Student: The target is a DUF3783 domain-containing protein from Acetoanaerobium, possibly just one domain: MEKIILYGLNDERTKQIHELLNNHGFENIKFISNEMSNCITGFLHDLDGYTPDRKDGVKAPEIEFMMISGFDGERINQLVSAFKTNQIERPVTSALTPSNKDWIFADLVNEVYEEHLYMTSQMNNQK

The starting design is an 89-residue minibinder: SEEEAEELMREIEEVMRKYRGDEEVREILKILRQRLASLASAGDEEDFEDFVAALRIYLERLRSVPKPGEKSPRAVQRVIRYPPEALLQ

Folding the sequences together gives this model.
């Protein structure tokens, strides 16, 4: 089952992206508040076996973020295309994996953001 | 280009053989192969070039791991099992 988790959006961006996704056949959408960012990623994805445990002292990331699960390559192409063809900026995005489901969500968000910065730098070097 | 896509298909297959004991990485590679095929046939050159740039970086990371599937630093294991930017380009 496909699922999309959205984090860090303001009200305007929430309405914009929610409508975009629904209009393109993406229906299982969950919004995460900043105060939930210190939960385990698997819990936020509603996976069995995860508790609502939270890690104290975790700073809530101040970026937009999207996390997907249950997508194959064709559906990922459709998701990315929906944002591009409608000229709507896509949040920094990752996908749920067996390894990252056990991370504190805020740590995962920061890690993916650092990866985004690194990839952008490397792609510019390759022109 | 179609030549570039064919080369990358072969590179993905080679890396998949290196990672035969790591189903998580192999599943990421299967998705990337599916995306590569779709983008190569779609005709949007800018999207293809962006995806290929990210894919090459990910493949290089996978090649640089000396013994896939064995114990290694936690950060290395997370980087290769992360859905890379290429998955989402």
């Amino acid at each position: 089952m496909e699922k999309i988790i959205l984090y860090g959006l303001n009200d305007e961006r929430t309405k914009q992206i929610h409508e975009l996704l629904n209009n393109h056949g993406f229906e299982n959408i969950k919004f995460i508040s900043n105060e939930m960012s210190n939960c385990i990623t698997g819990f936020l994805h509603d996976l069995d076996g995860y508790t609502p445990d939270r890690k104290d002292g975790v700073k809530a990331p101040e970026i937009e973020f999207m996390m997907i699960s249950g997508f194959d390559g064709e559906r990922i192409n459709q998701l990315v295309s929906a944002f591009k063809t409608n000229q709507i900026e896509r949040p920094v995005t990752s996908a749920l994996t067996p390894s990252n489901k056990d991370w504190i969500f805020a740590d995962l968000v920061n890690e993916v953001y650092e990866e985004h910065l690194y990839m952008t730098s490397q792609m510019n070097n390759q022109k | 280009s179609e030549e570039e896509a064919e080369e990358l298909m072969r590179e993905i297959e080679e890396v998949m053989r290196k990672y035969r004991g790591d189903e998580e990485v192999r599943e990421i590679l299967k998705i990337l192969r599916q995306r590569l095929a779709s983008l190569a046939s779609a005709g949007d050159e800018e999207d293809f070039e962006d995806f290929v740039a990210a894919l090459r970086i990910y493949l290089e990371r996978l090649r640089s791991v000396p013994k896939p599937g064995e114990k290694s630093p936690r950060a290395v294991q997370r980087v290769i099992r992360y859905p890379p930017e290429a998955l989402l380009q």

Where does it sit?

Tutor: Across the target's helices around N77 and M119 and its loop around T97. Every structure and binding verdict here is computed, not measured. Each variant is compared with the incumbent, the best design so far.

Student: Which way does affinity move with I31→K and D50→P in the binder?

Tutor: Sharply downward, the prediction says. Helix 2's I31 grazes target F71, G73 and I76; helix 3's D50 grazes target M123. The variant has no reliable placement. Lysine may resist burial, or proline may distort its helix.

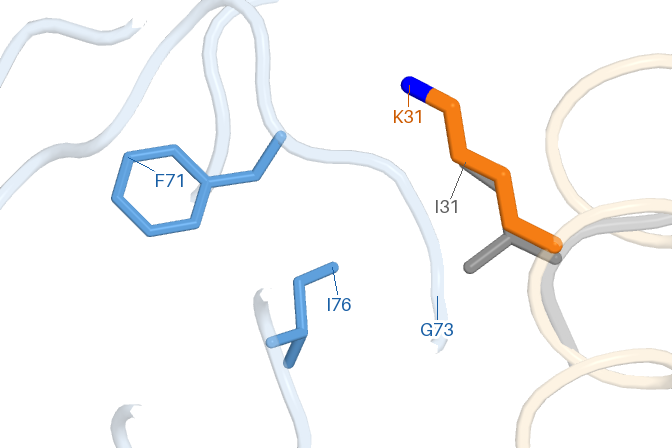
I31→K near target F71, G73 and I76, with the old side chain gray, the new orange and target residues blue. Here and below, any dashes link polar atoms that lie close in one sampled model; the description keeps to bonds found in a majority of the models.

Student: Do R81→Y and L87→M favour complex formation?

Tutor: They strongly disfavour it in the model. Helix 4's R81 rests against target S99, while loop residue L87 has no consistent partner. With the new pose uncertain, contacts cannot explain the drop.

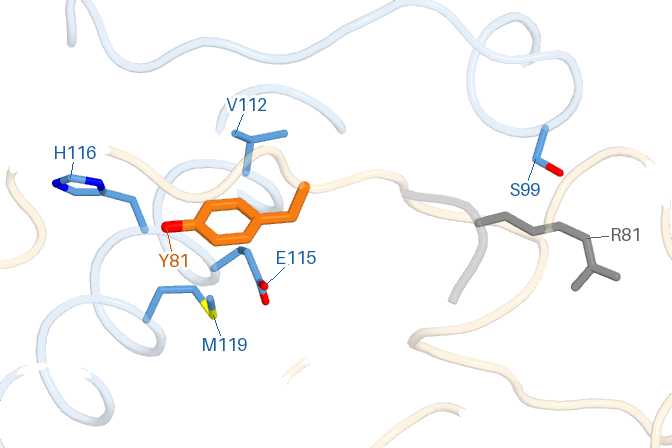
R81→Y laid onto the earlier pose, near target S99, E115 and H116.

Student: With L39→W and Q89→V, is the complex more or less stable?

Tutor: More stable, by prediction. Helix 2's L39 only brushes target N77, whereas tryptophan lies against it. The terminal residue trades glancing contact with target V80 and K84 for nonpolar contact with M123. Either could help, and both enter the incumbent.

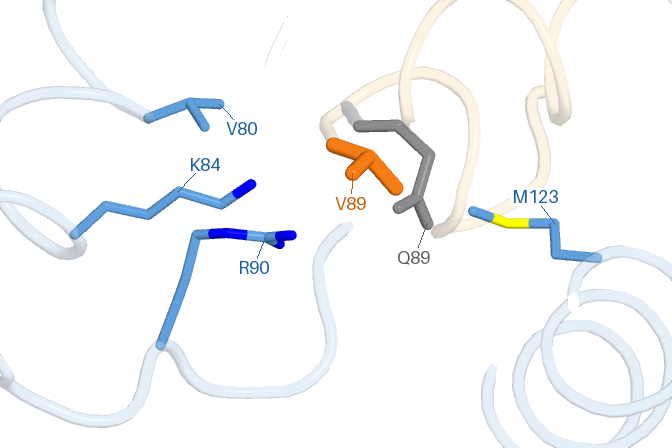
Q89→V with target V80, K84 and M123.

Student: Do A53→V and E85→D improve affinity?

Tutor: No, predicted affinity drops. In helix 3, valine adds target Q126 to alanine's M123 contact. Loop residue D85 keeps the hydrogen bond to target H116 and adds bonds to R90 and T93. But binder W39 leaves target N77, and binder Y82 loses its bond to target E111's backbone, perhaps outweighing the gains.

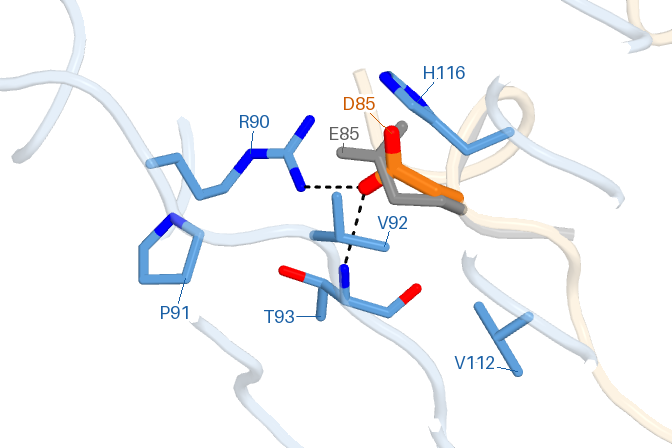
E85→D with target R90, T93 and H116.

Student: Are R56→N and Y82→I likely to hurt the interaction?

Tutor: Yes, they likely do. Helix 3's R56 gives up a faint touch on target Q126. Loop residue Y82 hydrogen-bonds to the backbone of target E111 and V112; isoleucine lacks that hydroxyl and touches only E115. Neither swap is isolated.

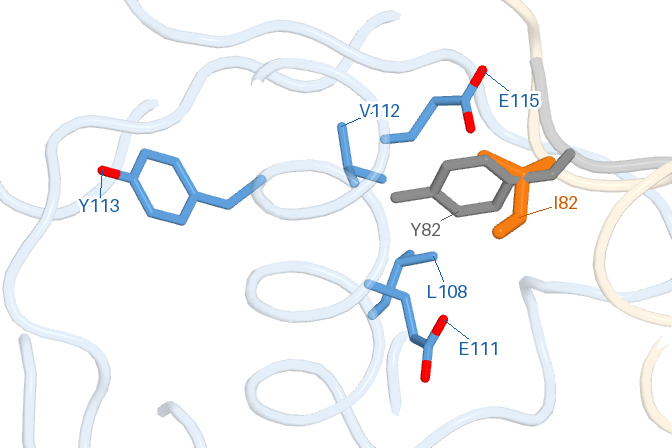
Y82→I with target E111, V112 and E115.

Student: Evaluate A42→V, I57→L and R78→E: better, worse or equivalent?

Tutor: Equivalent, as computed, so the incumbent stays. Position 42 remains out of contact. Helix 3's L57 covers the same target patch as isoleucine, including M119 and M123. Helix 4's E78 still meets target W103 but loses arginine's salt bridge to E111, which therefore seems dispensable.

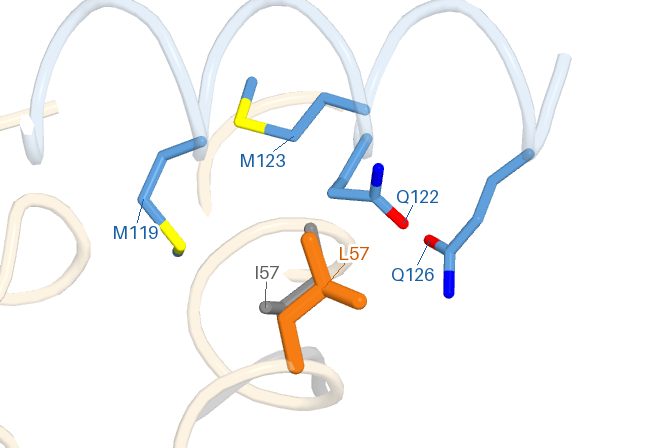
I57→L with target M119, Q122, M123 and Q126.

Student: Where does affinity go with R35→Y, E49→R and R78→L?

Tutor: Steeply down in the prediction, with no trustworthy pose. E49 has no regular partner, and position 78 has already accepted one change. I suspect helix 2's R35, which lies along target G73 and I76 and hydrogen-bonds to N77; a rigid ring may fit poorly there.

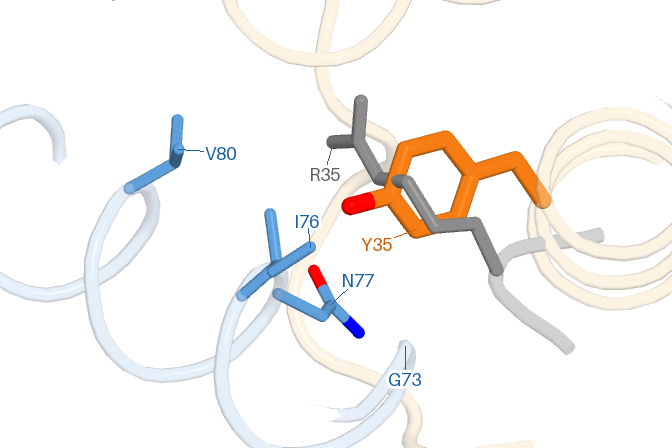
R35→Y with target G73, I76 and N77.

Student: Is complex formation favoured by W39→P and R61→Y?

Tutor: Disfavoured, the model says. Proline loses target N77 and may bend helix 2, since neighbouring S38 also loses its bond to N77. Helix 3's Y61 hydrogen-bonds to target Y118 but gives up arginine's salt bridge with E115.

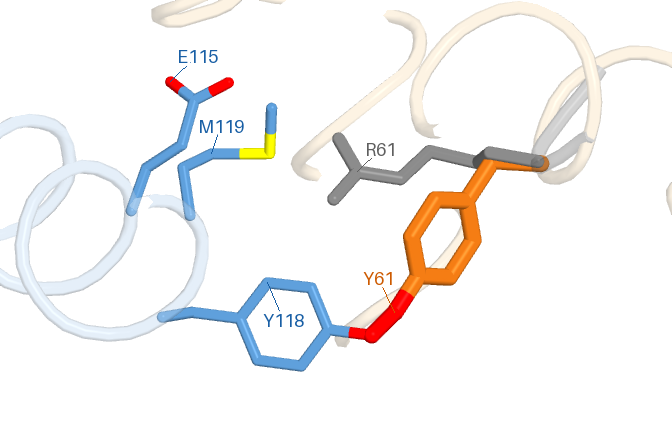
R61→Y with target E115 and Y118.

Student: What do E24→N, Q34→N and R35→I, all in helix 2, do to the complex's stability?

Tutor: It is predicted to be much less stable. N24 keeps most of glutamate's contacts but loses a hydrogen bond to target S99. The shorter N34 loses its bond to target G73's backbone, and I35 touches I76 without bonding to N77. Lost polar reach is a plausible cause.

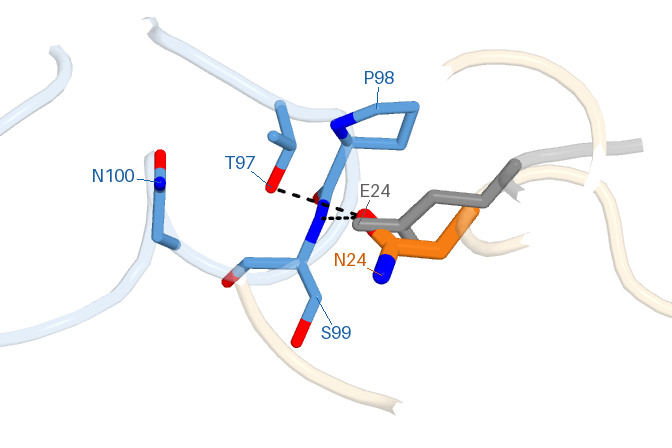
E24→N with target T97, P98 and S99.

Student: Does affinity improve with E24→F, A54→Y and E85→L?

Tutor: No, modelled affinity falls. The pose shifts, and helix 3's Y54 adds target M119 to M123. However, F24 cannot hydrogen-bond to target T97 and S99, and L85 loses H116. The added nonpolar contact apparently doesn't compensate.

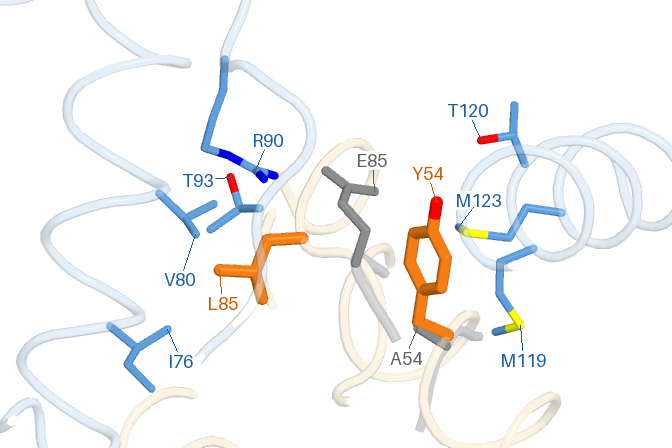
E85→L and A54→Y with target T93, M119 and M123.

Student: Would E49→P, A54→M and R78→E hurt?

Tutor: Probably, yes. M54 adds target M119, while E78 again loses the E111 bridge, a loss tolerated before. P49 touches no target residue, but proline could weaken helix 3. Alternatively, position 54 may prefer a small residue.

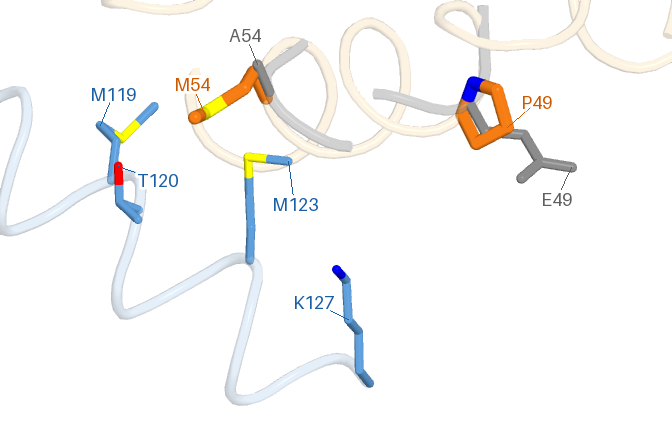
A54→M and E49→P with target M119, M123 and K127.

Student: Do D47→M and A53→M make a better or worse binder?

Tutor: A better one, as predicted, and both carry forward. M47 lies against target S81 and K84, surrendering a salt bridge to K84 that binder E46 takes up. M53 reaches beyond target M123 to Q126 and K127. Flexible, nonpolar methionines may fill out helix 3's contact face.

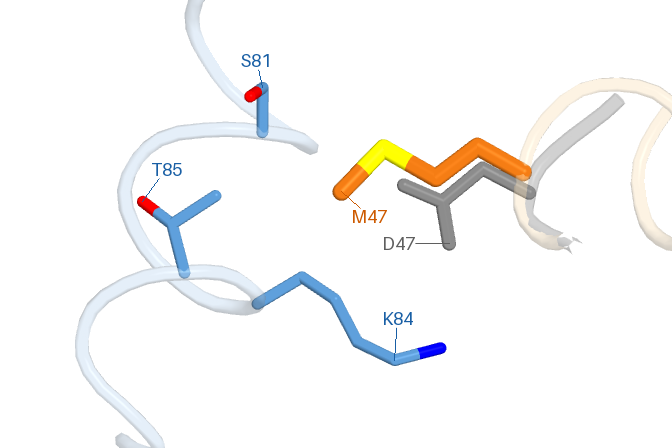
D47→M with target S81, K84 and T85.

Student: Which direction does affinity take with S38→H and Q77→S?

Tutor: Far downward, in the model. Binder position 77 has no partner either way. Histidine touches target N77 but loses serine's hydrogen bond, and binder R35 loses its backbone bond to N77 too. The ring may crowd that spot.

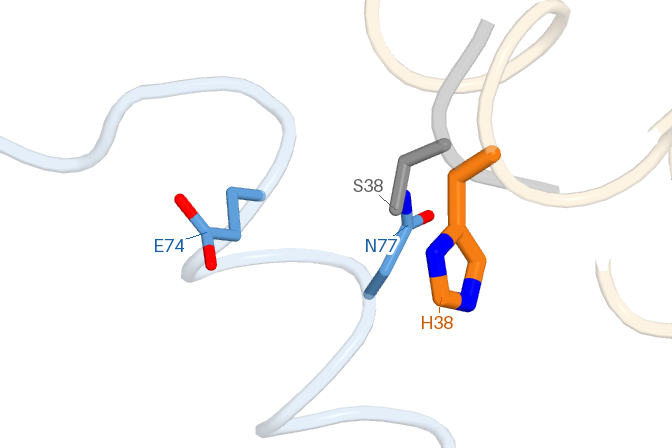
S38→H with target E74 and N77.

Student: Do E24→K and M53→L favour or disfavour the complex?

Tutor: They heavily disfavour it, by prediction. Leucine keeps methionine's partners, but lysine loses the hydrogen bonds to target T97 and S99. That points to position 24: glutamate accepts hydrogen bonds, whereas lysine can only donate them.

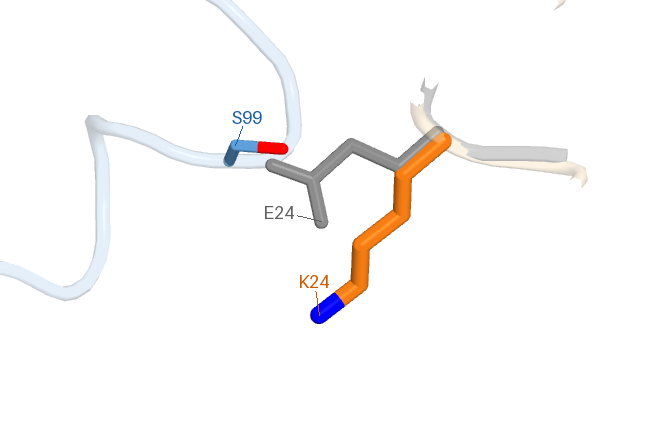
E24→K near target S99, with the old binder laid onto the new pose.

Student: Is the complex more or less stable with D50→Y and A86→R?

Tutor: Far less stable, as modelled. Position 50 exchanges a salt bridge with target K84 for contact with M123. Loop residue 86 skims target M119, and as arginine also T120 and M123. The binder shifts and its E24 loses bonds to the target loop, perhaps because of the added bulk.

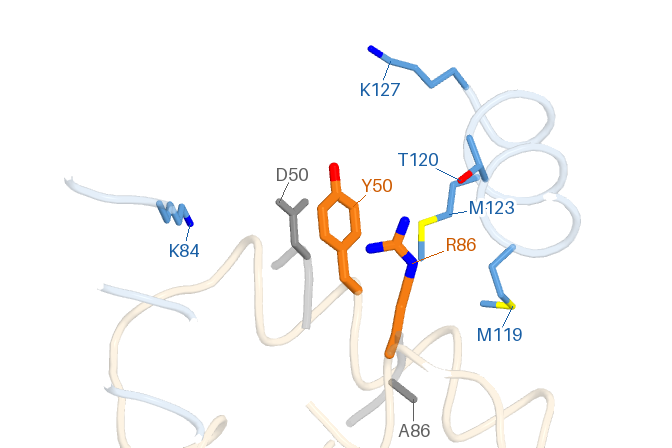
D50→Y and A86→R with target K84, M119 and M123.

Student: Do Q34→E, W39→L and E85→Y raise affinity?

Tutor: Yes, predicted affinity rises, making this the incumbent. E34 keeps the bond to target G73 despite the nearby negative D72. The restored L39 still meets target N77, so tryptophan is evidently unnecessary. Y85 loses the hydrogen bond to target H116 but spreads across H116, M119 and M123. That broad aromatic contact plausibly helps, though it isn't isolated.

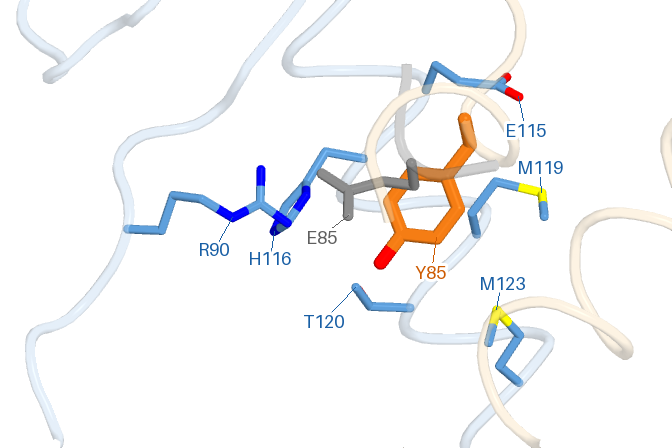
E85→Y with target H116, M119 and M123.

Student: Are S1→M and Y82→I likely to do harm?

Tutor: No, the interaction probably stays the same, as does the incumbent. Position 1 makes no contact. Y82 now touches target W103 and E115 and bonds through its backbone to N100; isoleucine meets E111 instead, apparently an adequate substitute.

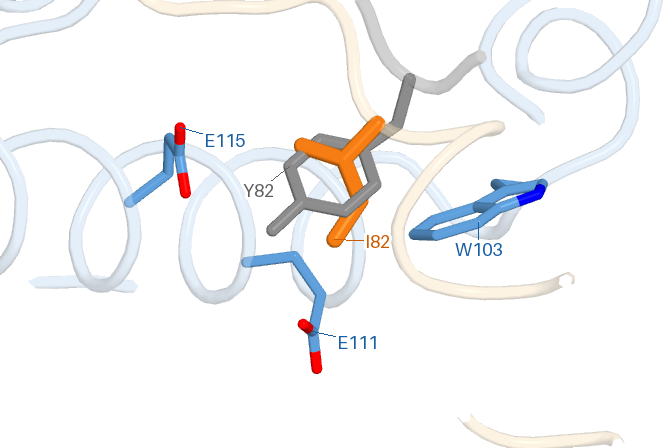
Y82→I with target W103, E111 and E115.

Student: How do you rate E24→R and I31→V?

Tutor: A much worse binder, by prediction. Arginine only skims target P98 and S99, losing glutamate's hydrogen bonds much as lysine does. Valine still grazes target G73 and I76, so position 24 is the likelier cause.

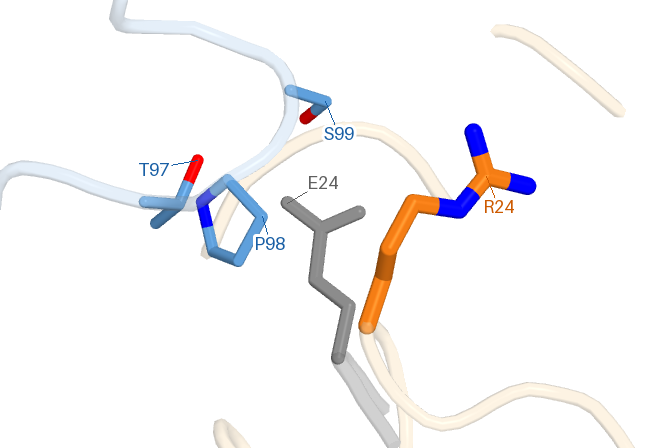
E24→R with target T97, P98 and S99.

Student: Which way does affinity move with P68→S and Y82→I?

Tutor: Predicted affinity stays put. Loop position 68 remains out of contact. I82 keeps target W103 and the backbone bond to N100, adds one to S94, and trades E115 for E111. Tyrosine seems optional in this incumbent; the earlier drop may reflect R56→N or different surroundings.

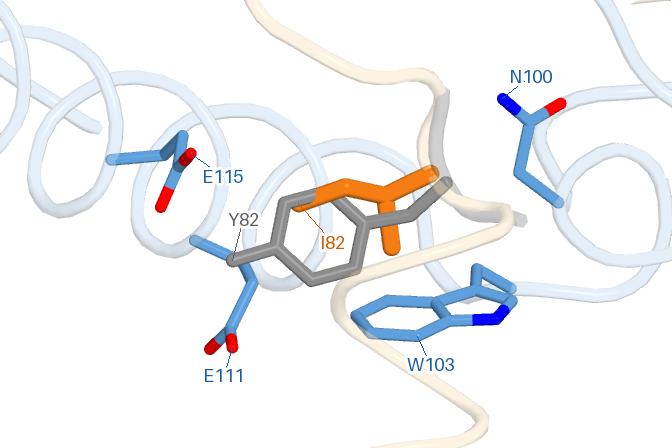
Y82→I with target N100, W103 and E111.

Student: Which design is best overall?

Tutor: The one carrying Q34→E, D47→M, A53→M, E85→Y and Q89→V. Its predicted binding is far better than the start's, with a confidently modelled interface: SEEEAEELMREIEEVMRKYRGDEEVREILKILRERLASLASAGDEEMFEDFVMALRIYLERLRSVPKPGEKSPRAVQRVIRYPPYALLV

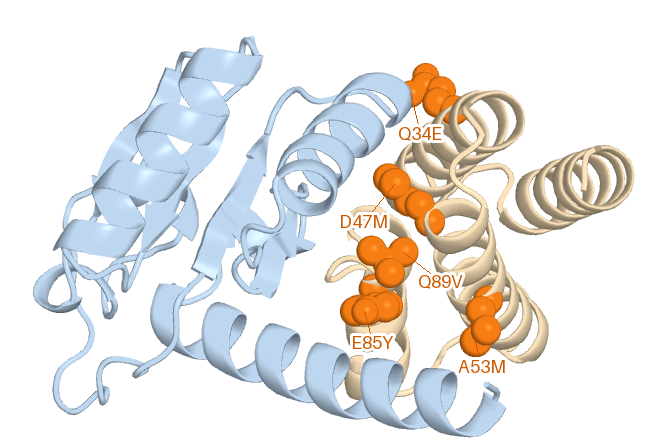
The final complex, with the target pale blue, the binder pale orange and changed side chains as orange spheres.

Student: What does this target want from a binder?

Tutor: The predictions favour polar anchors in helix 2: E24 for target T97 and S99, glutamine or glutamate at 34 for G73's backbone, and R35 with a small S38 for N77. They also favour broad nonpolar contact: binder M47 beside target N77 and V80, and M53, isoleucine or leucine at 57, and Y85 over the helix bearing M119 and M123.

The best design also keeps acidic residues facing target K84 and K127, R61 paired with target E115, and P83 and L88 against the target strand around S94. Binder positions 78 and 82 appear more forgiving.

The predictions argue against positive charge at 24, lost hydrogen bonds at 35 or 38, bulk at 54 and prolines inside helices. Because the swaps come in groups, each individual preference remains an inference.